User: How does this 67-residue minibinder sit on its target, a CS domain from Cyclophyllidea?

Target: MASSSSSYTPPYAFISTENDIEYTIQIPDLKIVKKLFGPNLSDNGKIDCEIMETGFKFNFIGSKDLTGKNYTLFVSNFPSKINPCKSSWKPRNGAVDVRLRVSDNPKEVEAKLREERLIEEPEPTE

Starting design: QQQQQQDDDADFERRLRESAQEFLERMRRRFGAMSPEEQRKIVEAYMQYYRRRRARRNNDWDDDDQQ

Structure prediction before any mutation:
Amino acid sequence: MASSSSSYTPPYAFISTENDIEYTIQIPDLKIVKKLFGPNLSDNGKIDCEIMETGFKFNFIGSKDLTGKNYTLFVSNFPSKINPCKSSWKPRNGAVDVRLRVSDNPKEVEAKLREERLIEEPEPTE
Amino acid sequence: QQQQQQDDDADFERRLRESAQEFLERMRRRFGAMSPEEQRKIVEAYMQYYRRRRARRNNDWDDDDQQ
């Protein structure tokens, strides 16, 4: 992927539920068009989300009023094996939710992820 | 069993608050130009979203428009 255009880490959060780790990725002003069939689609950008056993890759390329607003969140080395077939993602106005079915105790997985939070963001020295 | 459910509910609420605090900090870091009021509204909506989904026990993605 070319790095000529800026791509930011979006604000996000996660929390464990009964069997899953659920991420919410905030994309301000994201507009989702409701469809009669199939998944809802973004009106002002292209969303790609690939869920793997080791994590997920989220990519957003803005268009229209979000041109130049590009976001990437790559979660790798996930501390639990993910079942992609039971995992999913869904966009909504302002956000994209990612539900990851994990093979270990979700609360323990969440705790590990929260510890890693301190090291996953580069410090803003600029 | 009632004790376990109460413990689970309290634990969920505590973790949701921690998640929400991290969410707010990430928004401030990335979207500092966004007003504090807007940031707070987003975090409050986030928390209510997960409270609702937990209470419903059904998180089917395929519902169109009911959210």
């Amino acid at each position: 992927m070319a790095s000529s255009s800026s791509s930011y880490t979006p604000p996000y959060a996660f929390i464990s539920t009964e069997n899953d780790i659920e991420y919410t990725i905030q994309i301000p002003d994201l507009k989702i068009v409701k469809k009669l069939f199939g998944p809802n689609l973004s009106d002002n950008g292209k969303i790609d989300c690939e869920i793997m056993e080791t994590g997920f890759k989220f990519n957003f390329i803005g268009s229209k009023d979000l041109t130049g607003k590009n976001y990437t969140l790559f979660v790798s080395n996930f501390p639990s094996k993910i079942n992609p077939c039971k995992s999913s993602w869904k966009p909504r106005n302002g956000a994209v939710d990612v539900r990851l079915r994990v093979s270990d105790n979700p609360k323990e997985v969440e705790a590990k992820l929260r510890e890693e939070r301190l090291i996953e963001e580069p410090e803003p020295t600029e | 069993q009632q004790q376990q459910q109460q413990d689970d509910d309290a634990d969920f609420e505590r973790r949701l608050r921690e998640s929400a605090q991290e969410f707010l900090e990430r928004m401030r870091r990335r979207f500092g130009a966004m007003s504090p009021e807007e940031q707070r509204k987003i975090v409050e909506a986030y928390m209510q979203y997960y409270r609702r989904r937990r209470a419903r026990r059904n998180n089917d993605w395929d519902d169109d428009d009911q959210q």

Model: The structures and binding effects here are all computed predictions, not measurements. In the binder's first helix, F12 and L16 cover target I15, F23 lies against target P11, Y12, A13 and Q26, and charged side chains pair with target K107, E110 and R114. In the second, Y46 and Y50 meet target T24, while Y49 hydrogen-bonds to target D97. Binder W61, in the tail, rests on target S88, K90, D97 and R99.

User: With that as the baseline, characterise the binding outcome of D11N/R29Y/F31L/D65N.

Model: Greatly impaired binding is predicted. The swaps remove charges that pair with target K107, E121 and K34, plus a ring lying on target P11, P28 and Y71. The variant has no reliable placement, and no single swap can be blamed.

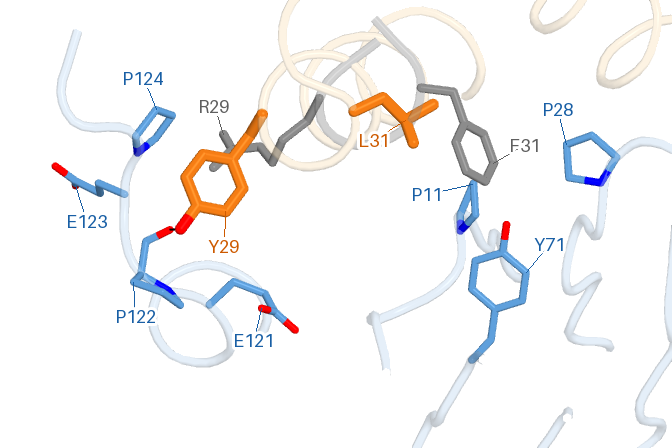
F31L and R29Y near target P11, P28, Y71 and E121, with old side chains gray, new ones orange and target residues blue. In every panel, a dashed line is a polar contact in that particular model; the text goes by what most predictions agree on, which may be fewer bonds.

User: Does Y50V reduce affinity?

Model: No, it raises predicted affinity, and Y50V joins the baseline. Tyrosine touches target I15 and E22 and hydrogen-bonds to target T24; valine keeps only the I15 contact. Binder R53 now settles against target E22, so the smaller side chain may give its neighbour room.

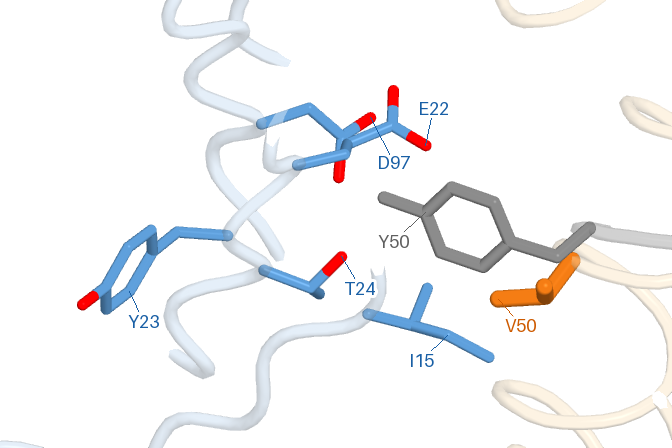
Y50V beside target I15, E22 and T24.

User: Does N59D strengthen binding?

Model: No, predicted binding stays about the same, so the baseline stands. This tail residue holds target R99 through its backbone, which aspartate also does. The new charge near target D20 and a lost salt bridge from binder D65 to target K90 seem to cost little.

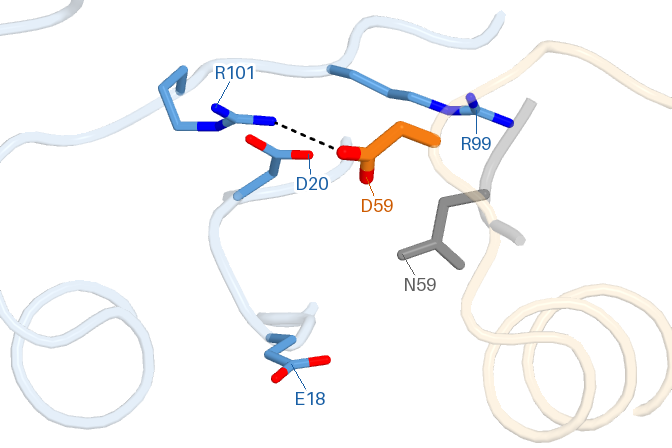
N59D beside target D20 and R99.

User: Which binds more tightly, D8Y/L16V/R30M/D62Q or the baseline?

Model: The baseline, as modelled. Binder R30 lies on target Y8 and P11 and hydrogen-bonds to the target T9 backbone; methionine merely touches T9. That may contribute, as may the tail's lost bonds to target K90. Binder V16 still reaches target I15, and positions 8 and 62 have little contact to lose.

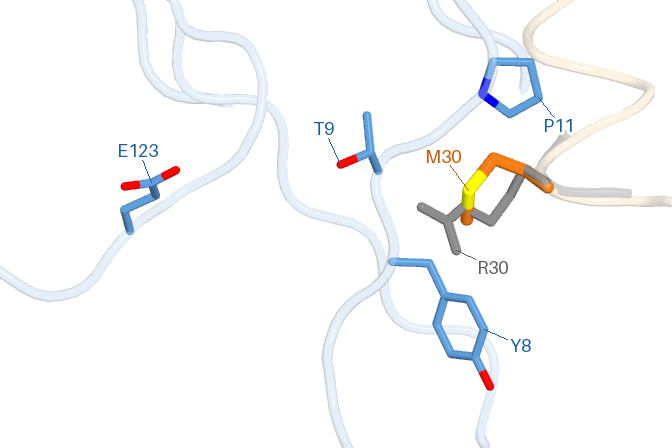
R30M beside target Y8, T9 and P11.

User: Should I expect Y49W to boost binding?

Model: No, expect a steep decline. Tyrosine rests on target R92 and D97 and hydrogen-bonds to the latter. With tryptophan, no dependable complex emerges; perhaps the larger ring cannot fit while supplying that bond.

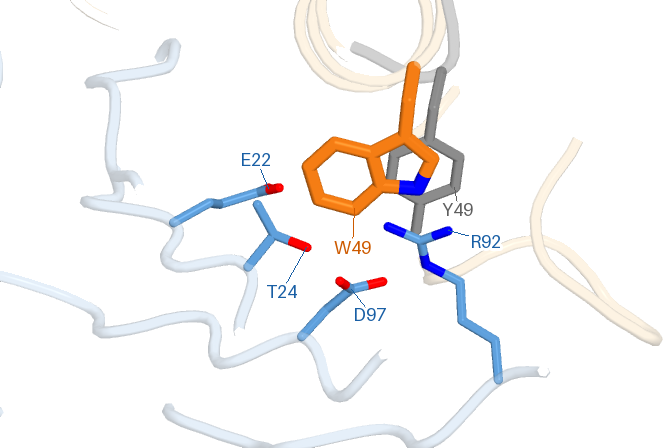
Y49W beside target R92 and D97.

User: Characterise the outcome of D11P/L16S/E22D/F23H.

Model: Severely impaired binding is predicted, with the binder's position uncertain. The original acids pair with target K107 and R114, while leucine and phenylalanine cover target I15 and the P11 patch. Making that face polar and putting proline in the helix could both hurt.

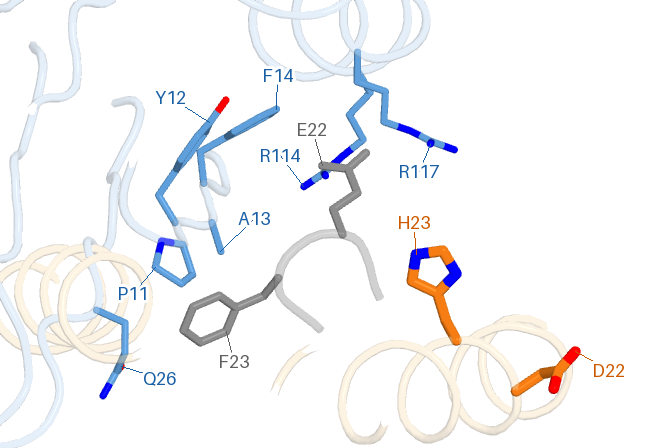
F23H and E22D, overlaid on the baseline pose, near target P11, Y12 and R114.

User: Does E18L/R26V/R30M/Q67I reduce affinity?

Model: Yes, it reduces predicted affinity. Leucine touches target R114 without the former salt bridge. Valine and methionine stay against target Y12 and T9 respectively, but cannot donate the arginines' hydrogen bonds, suggesting that packing alone is a poor substitute. Binder position 67 remains free.

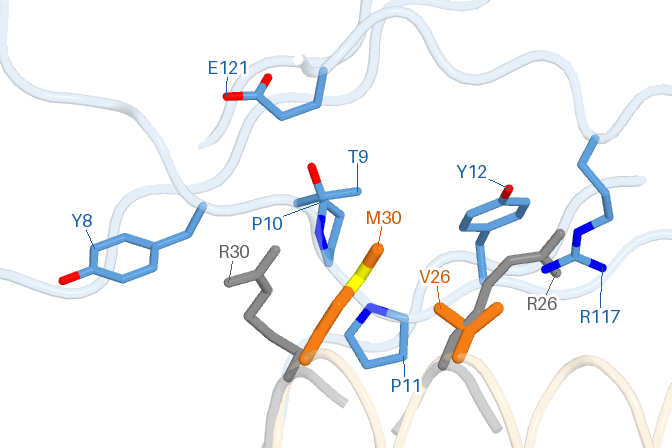
R26V and R30M beside target T9, P11 and Y12.

User: Does R15K/E22P/R30W/Y46F strengthen binding?

Model: No, predicted binding gets much weaker, and the variant cannot be placed with confidence. The original charged residues bond to target S16, E110, R114 and T9, and the tyrosine covers target A13 and T24. A mid-helix proline is a plausible culprit, though this trial does not isolate it.

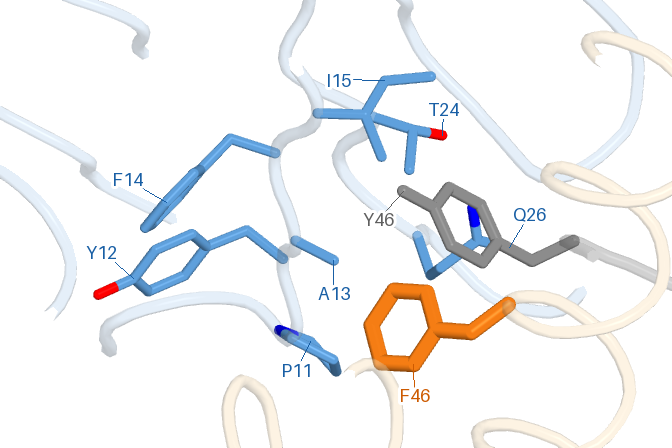
Y46F beside target A13 and T24.

User: Compare I42W/Y46L/N59H/Q67N with the baseline: which binds more tightly?

Model: The baseline, by a wide predicted margin. Tryptophan extends position 42's reach from target Q26 to P11 and P28, but leucine leaves target A13 and T24, and histidine lets go of target R99. Binder F12 and L16 also come off target I15, suggesting a shifted fit. Position 67 stays unengaged.

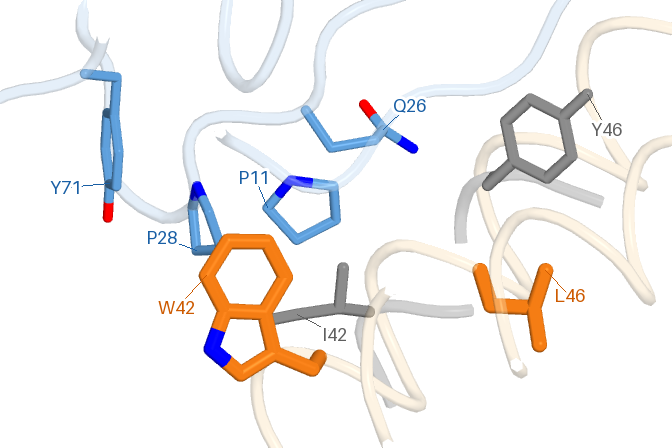
I42W and Y46L near target P11, Q26 and P28, with the old binder overlaid on the new pose.

User: Should I expect a boost from F12Y/L16V/S19T/R26E?

Model: No, expect a large decline, with no trustworthy pose. The original residues cover target I15 and hydrogen-bond to the target backbone at F14 and Y12. Glutamate cannot replace arginine as a donor, which may be part of the cause.

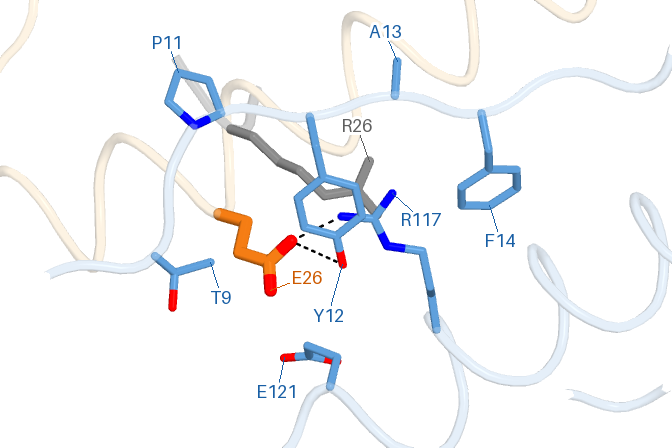
R26E beside target P11, Y12 and R117.

User: Characterise the outcome of D8S/S19Y/R29N/I42R.

Model: Strongly impaired binding is predicted. Tyrosine gains contacts with target I15, E110 and R114 but loses serine's bond to the target F14 backbone, and may crowd this close approach. Position 42 moves from target Q26 to P28, and the tail loses bonds to target R99 and K90. Binder positions 8 and 29 hardly participate either way.

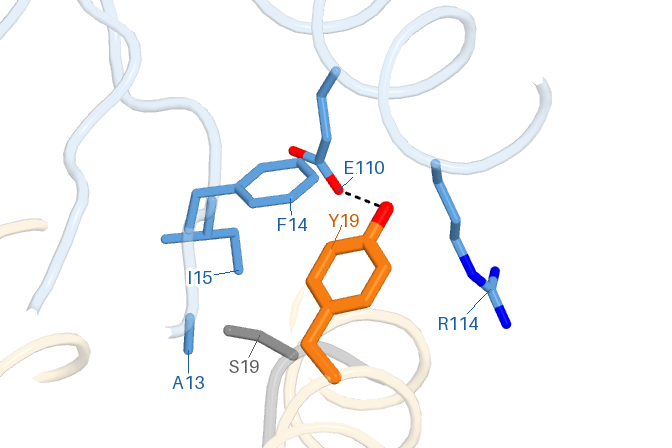
S19Y beside target F14, I15, E110 and R114.

User: Does Y49F reduce affinity?

Model: Yes, predicted affinity falls sharply. Phenylalanine still touches target D97, but has no hydroxyl to bond with it, and contacts target T24 instead of R92. Distant contacts with target R114, Y71 and P28 also disappear. Since only the hydroxyl is removed, its bond probably helps seat the binder.

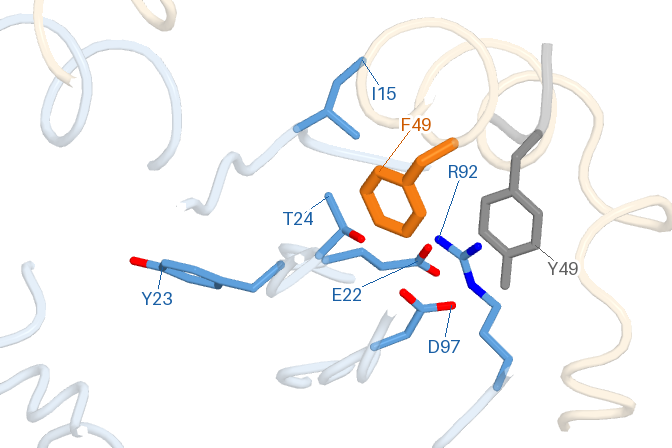
Y49F beside target T24, R92 and D97.

User: Does Q67H strengthen binding?

Model: No, modelled binding is about the same, and the swap is not kept. Neither residue at the binder's tip holds the target steadily. Some contacts with target I15, E22 and K90 lapse elsewhere, without evident cost.

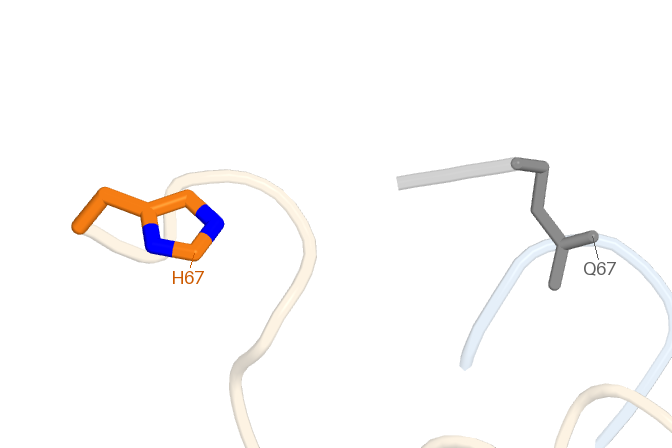
Q67H, with the old binder overlaid on the new pose and no target residue near enough to draw.

User: Which binds more tightly, D8T/D11Q/F12Y/F23Y or the baseline?

Model: The baseline is predicted to bind far more tightly; the variant finds no convincing pose. Binder D8 only grazes target K107, but D11 forms a salt bridge with it. Losing that charge could hurt, as could adding hydroxyls to the rings on target I15 and P11.

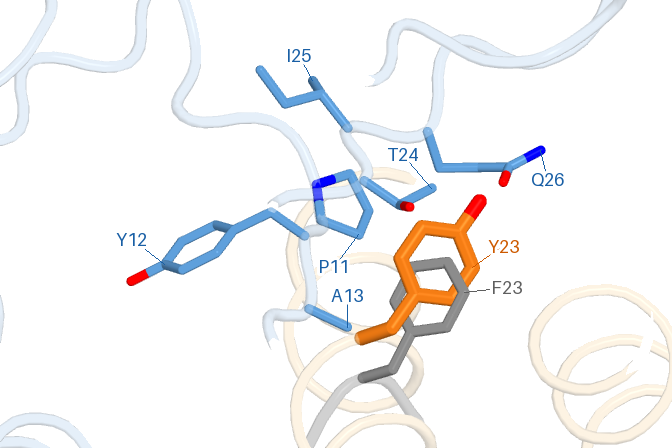
F23Y, overlaid on the baseline pose, near target P11, Y12, A13 and Q26.

User: Should I expect F23L/E25A/Y49R/W61F to boost binding?

Model: No, expect little change, so the baseline stays. Leucine keeps position 23's contacts, and position 25 has none. Arginine replaces the hydrogen bond to target D97 with a salt bridge, consistent with that acid needing a polar partner. Binder F61 still rests on target S88, D97 and R99, without tryptophan's hydrogen bonds. Gains and losses could be cancelling.

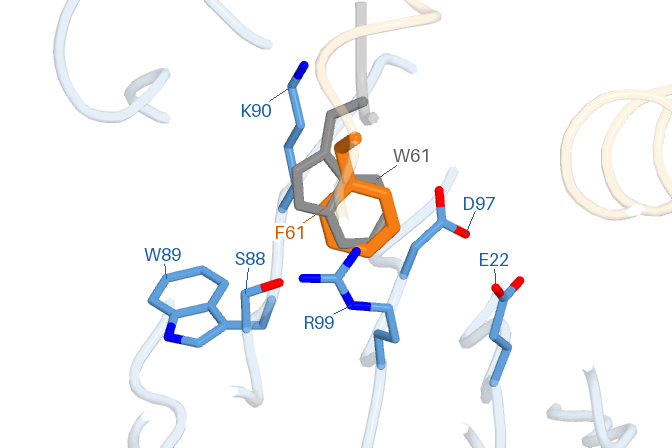
W61F beside target S88, K90, D97 and R99.

User: Characterise the outcome of R15W/E22W/R30Y/I42R.

Model: Heavily impaired binding is predicted, and where the variant sits is unclear. Bulky rings replace three charged residues that bond to target S16, E110, R114 and T9, while arginine replaces the isoleucine against target Q26. Lost polar bonds and crowding are both plausible causes.

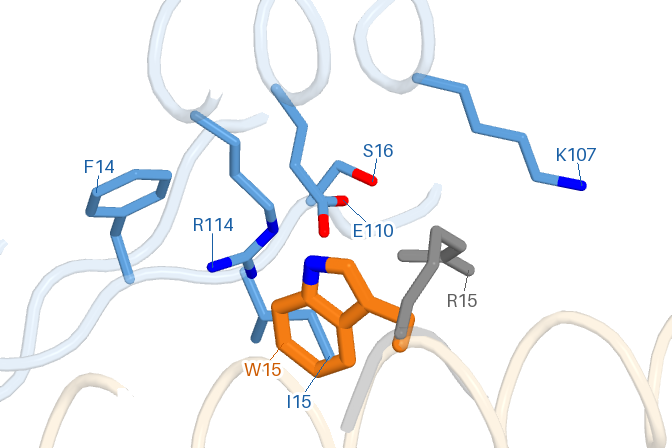
R15W, overlaid on the baseline pose, near target S16, K107 and E110.

User: Does E18Q/F23L/E38R/R57G reduce affinity?

Model: No, it raises predicted affinity, and all four swaps enter the baseline. Binder position 38, previously unengaged, now forms a salt bridge with target D29. Glutamine touches target R114 in place of a salt bridge, while binder R15 and S19 gain hydrogen bonds to it. Leucine keeps target P11, Y12 and Q26 but loses A13, and position 57 stays out of contact. The new charge pair is an attractive explanation, but is not tested alone.

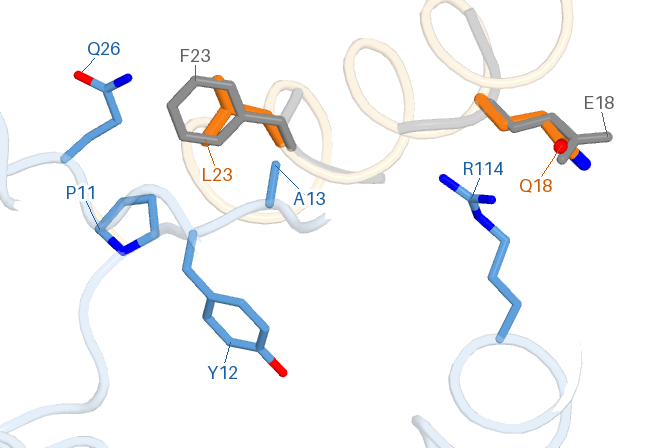
F23L and E18Q beside target P11, Y12, Q26 and R114.

User: Does N59G strengthen binding?

Model: No, predicted binding stays about the same, and the baseline keeps asparagine. Glycine loses the backbone hydrogen bond to target R99 and only brushes that residue, while binder R53 regains its packing against target E22. The lost bond appears dispensable here.

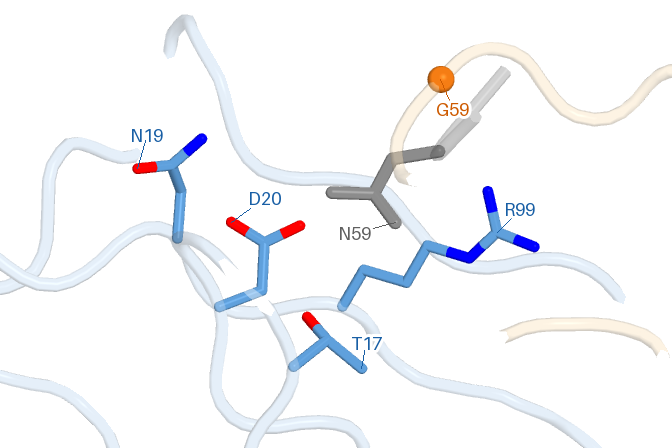
N59G beside target D20 and R99.

User: Compare W61F with the baseline: which binds more tightly?

Model: Neither; they look equivalent as modelled, so tryptophan stays. Phenylalanine covers the same target residues, S88, W89, K90, D97 and R99, without the hydrogen bonds to S88 and K90. An aromatic ring seems sufficient here.

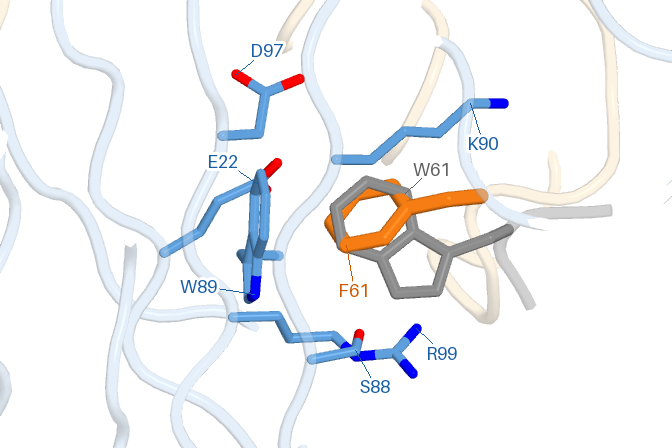
W61F beside target S88, W89, K90, D97 and R99.

User: Which design is best overall, and what does this target want from a binder?

Model: The best carries E18Q/F23L/E38R/Y50V/R57G. It is predicted to bind better than the start, with a confidently modelled interface.

Final design: QQQQQQDDDADFERRLRQSAQELLERMRRRFGAMSPERQRKIVEAYMQYVRRRRARGNNDWDDDDQQ

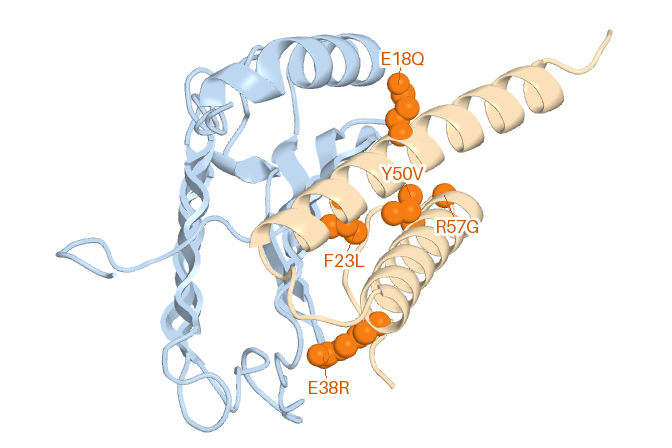
The final complex, with the target pale blue, the binder pale orange and side chains that differ from the start as orange spheres.

The predictions favor a nonpolar binder face, with F12, L16 and a compact V50 on target I15, leucine or phenylalanine at 23 on the target P11 patch, and Y46 over target A13 and T24. The clearest need is a polar partner for target D97 at binder position 49: tyrosine serves, arginine is tolerated alongside other swaps, and phenylalanine and tryptophan fare much worse. In the tail, either tryptophan or phenylalanine suits position 61, and positions 59 and 67 tolerate the single swaps tried.

Around that face, the predictions favor binder S19, R26 and R30 bonding to the target backbone, and binder D11, R15, E22 and R38 pairing with target K107, E110, R114 and D29 respectively. They disfavor prolines in the first helix, bulky replacements at 19 and 42, and trading the bonding arginines for nonpolar or aromatic side chains. These last preferences come from grouped swaps, so each is less certain individually.